The target is a Bacteroidota protein described as a sensor for an ECF-type sigma factor. The site is helical and rich in arginines and aromatic side chains, and the binder is a 90-residue miniprotein.

Target sequence: MRQLIAILTLGLLIFTQTQANAQRNDDEEDRWERYRTEKVAFFTTNLDFTPEEAQKFWPVYNQMEKEMGEFQQKRHELEDKVRNVDENLSNKELIKLTREHVALGKTEAEVREKYNEKFLEILPPLKVIKLYKMEYEFRIYMFRKYRDRNRGNNND

Starting binder: SYREQLKEVPERVKNASLEEVVDVMIEAARYYGGRDPEHAYNVYKALGEIVLEYSGVPIEDLIKELEKRFRESGGEDVVIEVLIDLLKSL

Predicted starting complex, target first:
């Protein structure tokens, strides 16, 4: 009787948590889809891609964004461990944490170098340089777009 | 709330020098802002409001120091450029 009740209770808890996570993931996925749609339009307009360049570029660029997103998640988790370090960790665990912390910059650079070479296989070098400029400009563009949307709402 | 994420900032900017306040602004913007523009806007807005409320530093001085930092970066720091834009819009 107790084991059956515990199994049913655990199953209900898992189901409820899965439903909440699915809703949150759907909303976040919608924002990322809109963000990507904006980026495609922005890059297409500003980099003057040929159809062949676009077909080869976007799969590679999307793969890079996935890897950078995974890295940023790992960076945030590690930085949180450092800011909120558990002082009860062993010296061995603390040493490992210090090494992981200082390695963050190297890992990011290695990912960026890999994709730079992949972009050079697809695009003329001038367009690769313009890509990096457009990444910067797109972040500014999106921030200003959202800021202006919110200023309009607040200016009643 | 975005202000709750930034709960460490008031104590760090209270009685701090202009340069220290701007250091805190840039650090917090990078750490808490993330890559989602909607989230980043809300974090930066809350950050600017907290700094203006607790630091006692005039907004014009914050903008000037941020513009100096932006020039020192070679004009290539998105976080600093966005913070300047935000403060000018408040």
């Amino acid at each position: 009787m107790r084991q059956l009740i515990a199994i049913l209770t655990l199953g209900l808890l898992i189901f409820t948590q899965t439903q909440a996570n699915a809703q949150r993931n759907d909303d976040e996925e919608d924002r990322w889809e809109r963000y990507r749609t904006e980026k495609v339009a922005f890059f297409t307009t500003n980099l003057d891609f040929t159809p062949e360049e676009a077909q080869k570029f976007w799969p590679v660029y999307n793969q890079m964004e996935k890897e950078m997103g995974e890295f940023q998640q790992k960076r945030h988790e590690l930085e949180d461990k450092v800011r909120n370090v558990d002082e009860n960790l062993s010296n061995k665990e603390l040493i490992k944490l210090t090494r992981e912390h200082v390695a963050l910059g190297k890992t990011e650079a290695e990912v960026r170098e890999k994709y730079n070479e992949k972009f050079l296989e697809i695009l003329p070098p001038l367009k690769v340089i313009k890509l990096y400029k457009m990444e910067y400009e797109f972040r500014i563009y999106m921030f200003r777009k959202y800021r202006d949307r919110n200023r309009g709402n607040n200016n009643d | 709330s975005y202000r709750e994420q930034l709960k460490e900032v008031p104590e760090r900017v209270k009685n701090a020098s202009l340069e220290e306040v701007v250091d805190v602004m840039i650090e917090a913007a990078r750490y808490y802002g993330g890559r989602d523009p909607e989230h980043a806007y809300n974090v930066y807005k809350a950050l600017g409001e907290i700094v203006l409320e607790y630091s006692g530093v005039p907004i014009e001085d914050l903008i000037k120091e941020l513009e100096k930092r932006f020039r020192e970066s070679g004009g290539e720091d998105v976080v600093i450029e966005v913070l300047i834009d935000l403060l000018k819009s408040l």

Every structure and binding outcome here comes from a model, and none has been measured.

At the start, the binder's helix 3 lies against target Tyr35, Met142, Phe143 and Tyr146. Helix 5 also meets Phe143, along with target Tyr136, Arg139, Ile140, Arg144 and Arg147, while helices 1 and 2 reach target Arg83. Each round mutates the best binder so far, called the parent.

In the first round's A40R/K45R variant, predicted recognition of the target is better. Both mutations sit in helix 3. Ala40 had no lasting contact, whereas Arg40 grazes target Phe143, and position 45 gives up a faint touch on target Asn154. Binder Val78 also picks up target Ile140. These small shifts don't clearly explain the gain, but the variant becomes the parent.

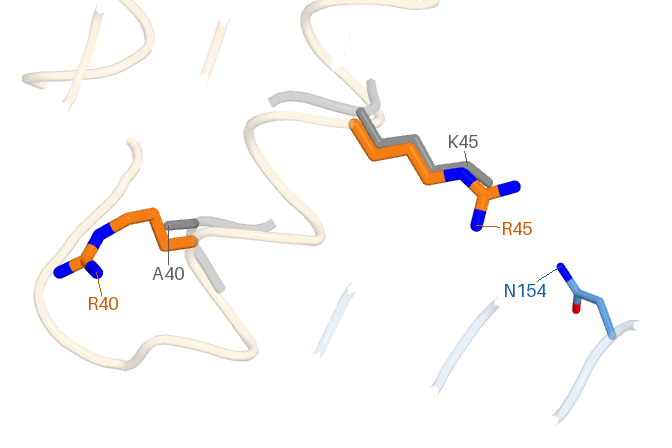
A40R/K45R near target Asn154, with old side chains in gray, new ones in orange and target residues in blue. The close-ups each come from a single predicted structure, whose polar contacts are dashed; the text follows the consensus of the predictions, so the two can differ.

Round two examines R12K/L86D, and the computed result is a large loss. The model can no longer place the binder reliably. Arg12, in helix 1, sat near the like-charged target Arg83, and lysine keeps that charge. Leu86, in helix 5, lay against target Phe143, so putting a carboxylate beside that greasy ring is the likelier culprit.

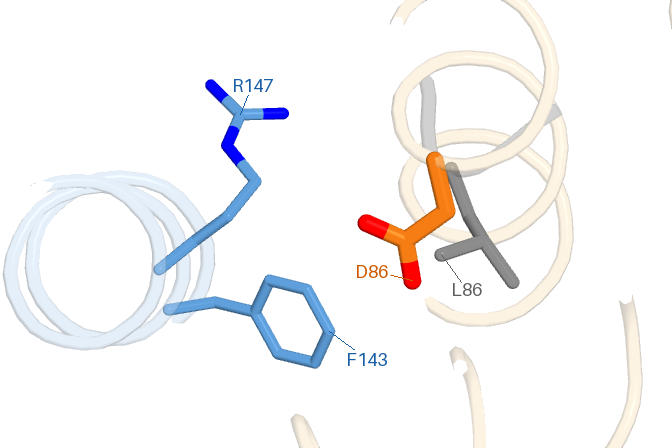
L86D with target Phe143 and Arg147.

I'd call D36E/D77F, in round three, neutral for predicted binding. Both are loop mutations. Glu36 loses the salt bridge Asp36 made to target Arg31. Phe77 trades a backbone hydrogen bond to target Tyr136 for contact with target Tyr35, Phe138, Arg139 and Met142, and the binder docks differently. The loss and the new packing may offset each other, and the parent stays.

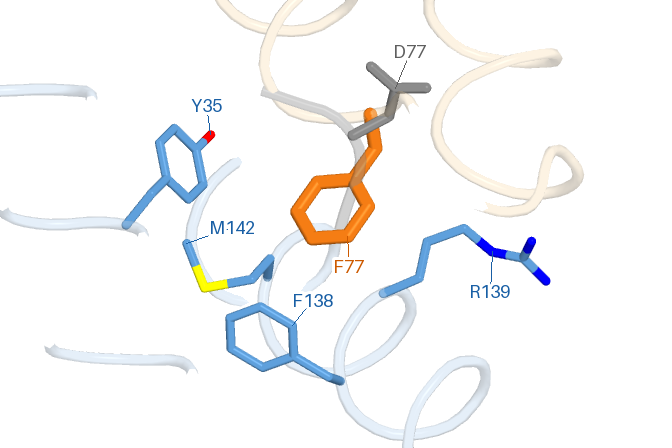
D77F with target Tyr35, Phe138, Arg139 and Met142, the old binder overlaid on the new pose.

Round four's D36E/Y41R is one to drop, with far worse modelled binding and no trustworthy placement. In the parent, Tyr41 of helix 3 rests among target Phe143, Tyr146, Arg147 and Asn150. Arginine removes that ring and brings positive charge toward Arg147. Since D36E was tolerated in another pairing, I suspect Y41R.

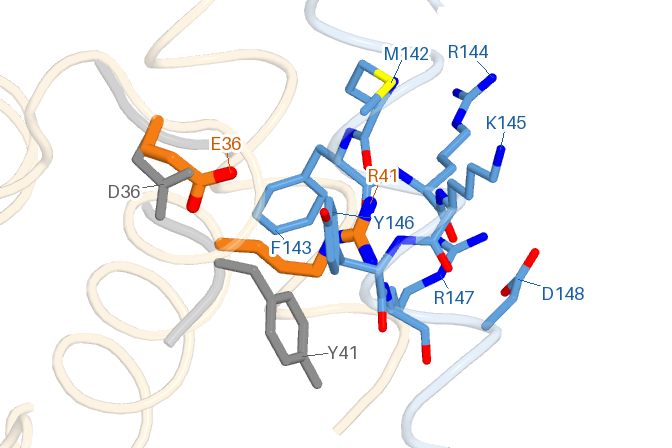
D36E/Y41R overlaid on the parent's pose, with target residues Met142 through Asp148.

With V78P/V82E in round five, predicted recognition improves. In helix 5, Pro78 stays against target Tyr136 and Arg139, though Val78's backbone hydrogen bond to Tyr136 and its contact with Ile140 are gone. Val82 touched only target Phe143. Glu82 keeps that contact, adds Ile140 and forms a salt bridge with Arg139, which binder Arg40 now leans on too. Glutamate plausibly fits because its methylenes cover the hydrophobic patch while its tip reaches the charge. The pair is carried forward.

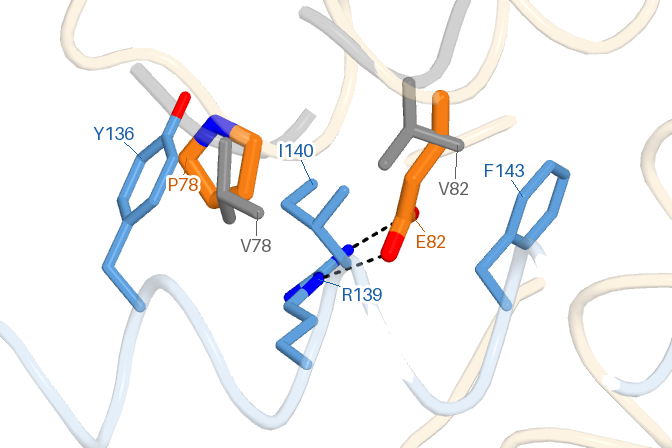
V78P/V82E with target Tyr136, Arg139, Ile140 and Phe143.

Round six tests R35H/E82D, which the model puts far below the parent, with no dependable docking. The binder's loop residue Arg35 had been hydrogen bonding to the backbone of target Glu65, and Glu82 paired with target Arg139. Both replacements are shorter, so either may fall short of its partner.

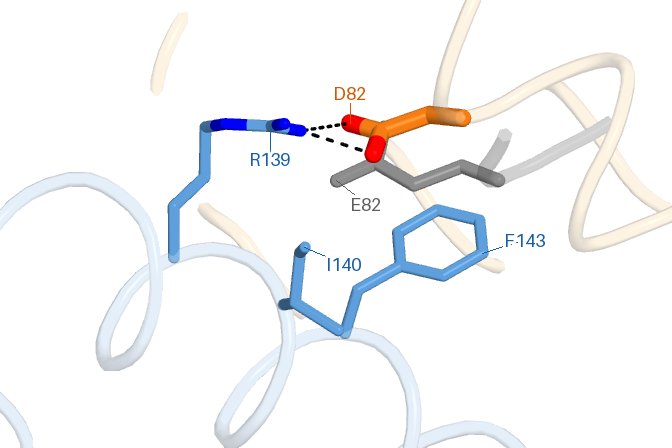
E82D with target Arg139, Ile140 and Phe143.

I'd rate round seven's Y32I/D85V a heavy loser for predicted binding. Again no convincing complex emerges. Tyr32, in helix 2, only brushed target Arg83 in this parent, while Asp85, in helix 5, had a salt bridge to target Arg144. Valine cannot replace that pairing, though the missing tyrosine may matter too.

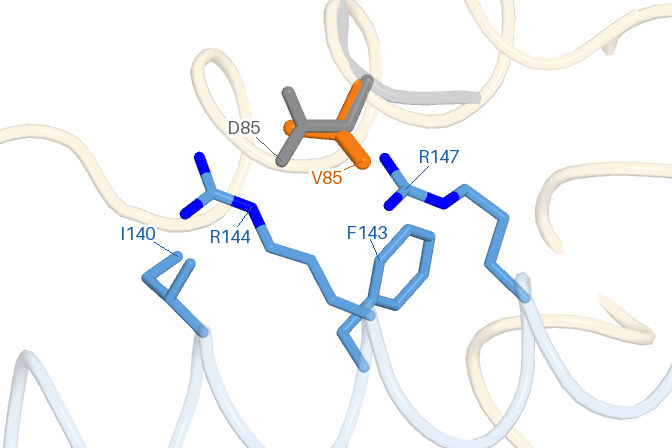
D85V overlaid on the parent's pose, with target Ile140, Phe143, Arg144 and Arg147.

Round eight's R30K/S89H brings no real gain or loss in modelled binding. Position 30, in helix 2, stays clear of the target. At the end of helix 5, Ser89 touched target Arg147. His89 hydrogen bonds to it and reaches Arg151, and binder Asp85 gains a salt bridge to Arg147. The extra contacts bring no evident benefit, so the parent stays.

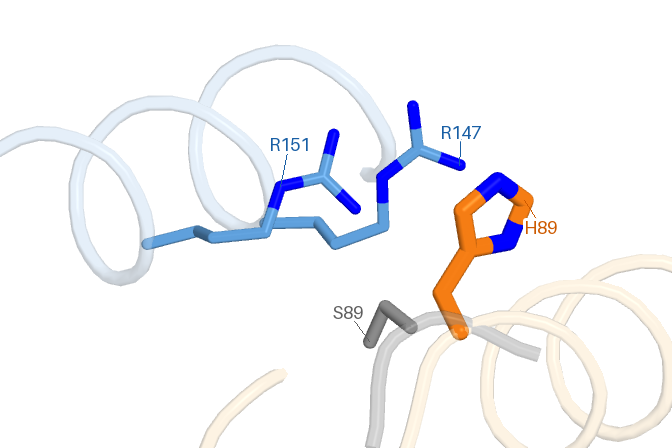
S89H with target Arg147 and Arg151.

For G75L/E82Y in round nine, predicted recognition is much poorer, and the binder's position becomes uncertain. Loop residue Gly75 lay just within reach of target Tyr136, and leucine may strain a turn that suits glycine. Tyrosine at 82 adds bulk and removes the charge that paired with target Arg139.

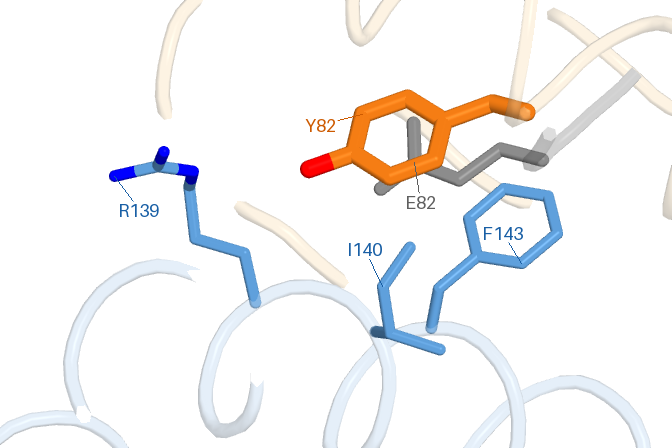
E82Y with target Arg139, Ile140 and Phe143.

Round ten looks at E38D/E82A and returns a predicted loss. In helix 3, Asp38 still touches target Tyr146 but lacks Glu38's salt bridge to target Arg31. Ala82 keeps only target Phe143, which binder Arg40 now also meets, and lets go of Arg139 and Ile140. Each shortened side chain forfeits a charge pair, which probably explains the decline.

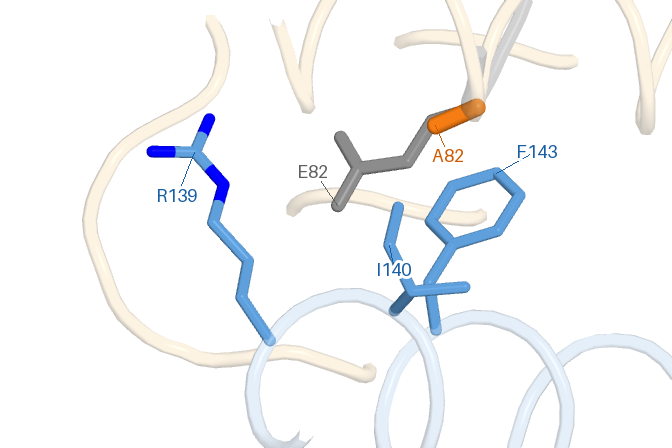
E82A with target Arg139, Ile140 and Phe143.

I'd mark Y32W/E76A, in round eleven, as a loser by the model's estimate. Trp32 skims target Arg83 as tyrosine did, and loop position 76 stays at the fringe of target Tyr136. The changes are in helix 3, where Pro37 leaves target Met142 and Tyr146, Glu38 and His39 settle against target Arg31, and Arg40 meets Phe143. The cost may be indirect, through a shift of that helix.

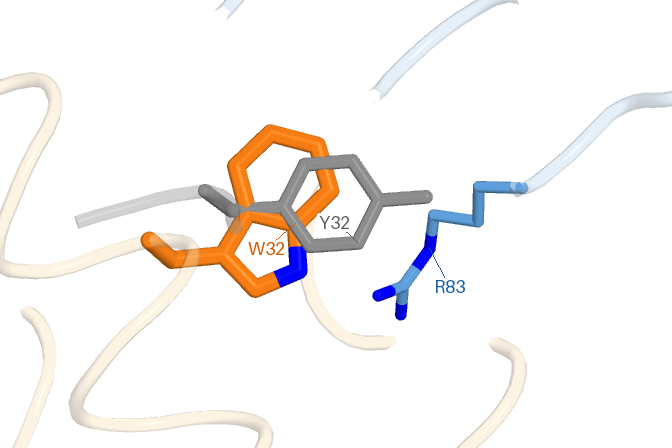
Y32W with target Arg83.

Round twelve's P78Q/E82L is a discard, predicted to bind far worse. Gln78 keeps proline's contacts, adds target Ile140 and hydrogen bonds to the backbone of Tyr136. Leu82 covers target Ile140 and Phe143 but loses Arg139. Binder Arg40 also leaves Arg139 and Glu81 leaves Ile140, while Glu38 gains contact with Arg31. Hydrophobic contact at 82 seems a poor substitute for the salt bridge.

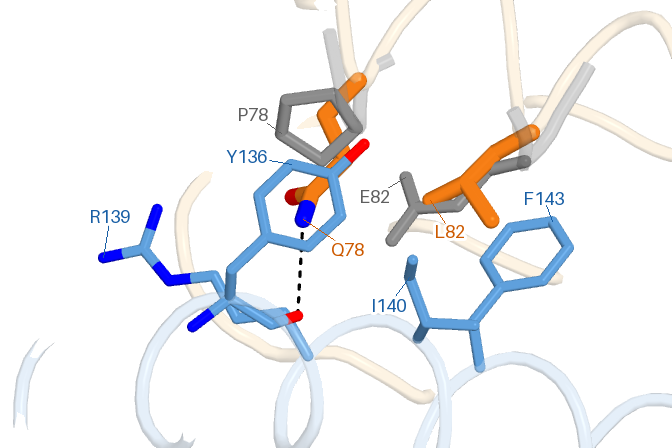
P78Q/E82L with target Tyr136, Arg139, Ile140 and Phe143.

In round thirteen's P37Q/N42E variant, computed recognition is better. Near the start of helix 3, Gln37 keeps proline's contacts with target Tyr35, Met142 and Tyr146. Asn42 had no stable partner, but the longer Glu42 hydrogen bonds to Tyr146. Binder Asp36 and Glu38 nestle against target Arg31, Asp36 also meets Tyr35, and binder Arg12 is no longer close to the like-charged Arg83. Any of these could help, and this becomes the parent.

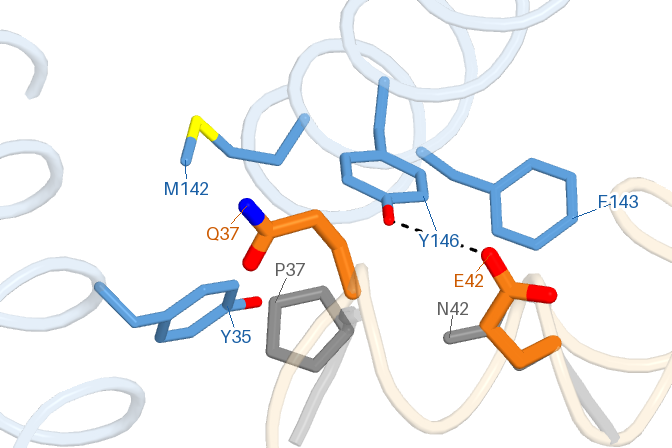
P37Q/N42E with target Tyr35, Met142, Phe143 and Tyr146.

Round fourteen examines D77M/V79D, and the prediction is parity. Before and after, loop position 77 only grazes target Tyr136, and position 79 in helix 5 only grazes target Arg139. Binder Arg40 loses contact with target Phe143, and Asp85 fits less snugly against Arg144, at no apparent cost. The parent stays.

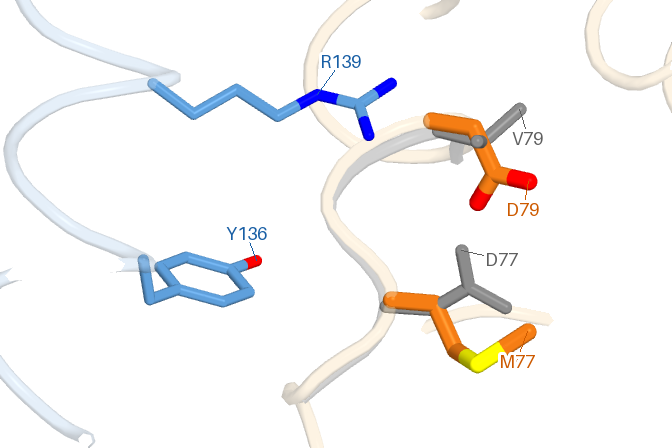
D77M/V79D with target Tyr136 and Arg139.

I'd call round fifteen's Y32F/E81D a big loser for predicted binding. Tyr32 hydrogen bonds to target Arg83 in this parent, and phenylalanine, lacking the hydroxyl, loses contact. In helix 5, Asp81 preserves Glu81's hydrogen bond to target Tyr136, contact with Ile140 and salt bridge to Arg144. Binder Asp36 slips off target Tyr35. The hydroxyl is the visible suspect, although the shorter acid may contribute.

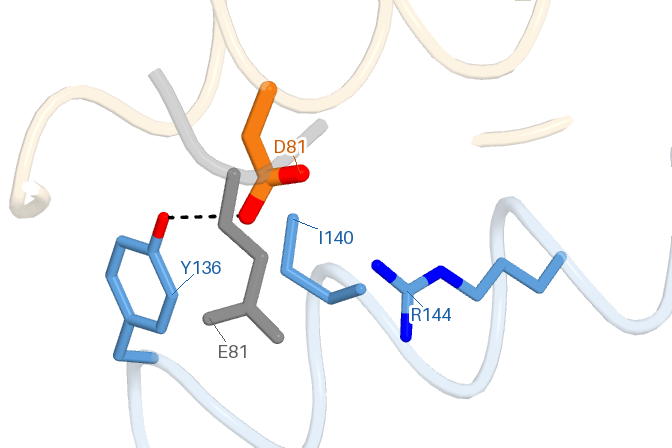
E81D with target Tyr136, Ile140 and Arg144.

The best design is therefore the one from round thirteen, carrying P37Q/A40R/N42E/K45R/V78P/V82E. Its modelled interface is confident, and it is predicted to bind far better than the start.

Final binder: SYREQLKEVPERVKNASLEEVVDVMIEAARYYGGRDQEHRYEVYRALGEIVLEYSGVPIEDLIKELEKRFRESGGEDPVIEELIDLLKSL

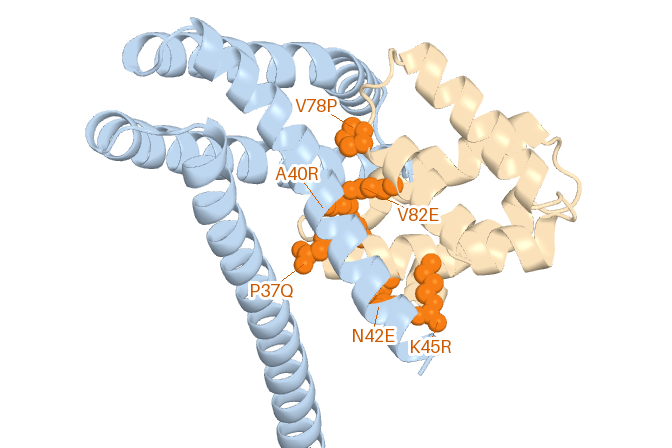
The final complex, with the target pale blue, the binder pale orange and side chains that differ from the start as orange spheres.

The predictions favor a binder that covers target Phe143 and Tyr146 and meets the surrounding arginines with acids. Because mutations came in pairs, each single preference is an inference. Binder Tyr41 and Tyr44 supply rings against Phe143, with Leu86 best left hydrophobic, while Gln37 and Glu42 engage Tyr146. On helix 5, the model favors Glu82 for target Arg139, Glu81 and Asp85 for Arg144, and Pro78 against Tyr136. Elsewhere, Asp36 pairs with target Arg31, with Glu38 alongside, and Tyr32 offers its hydroxyl to target Arg83.

The changes to avoid are those that accompanied predicted losses: shortening or neutralizing Glu82, replacing Tyr32 even with another aromatic, removing the acid at 85, and putting arginine at 41 or aspartate at 86. Binder positions 30, 77, 79 and 89 look more forgiving, but added contacts at 77 and 89 brought no predicted gain.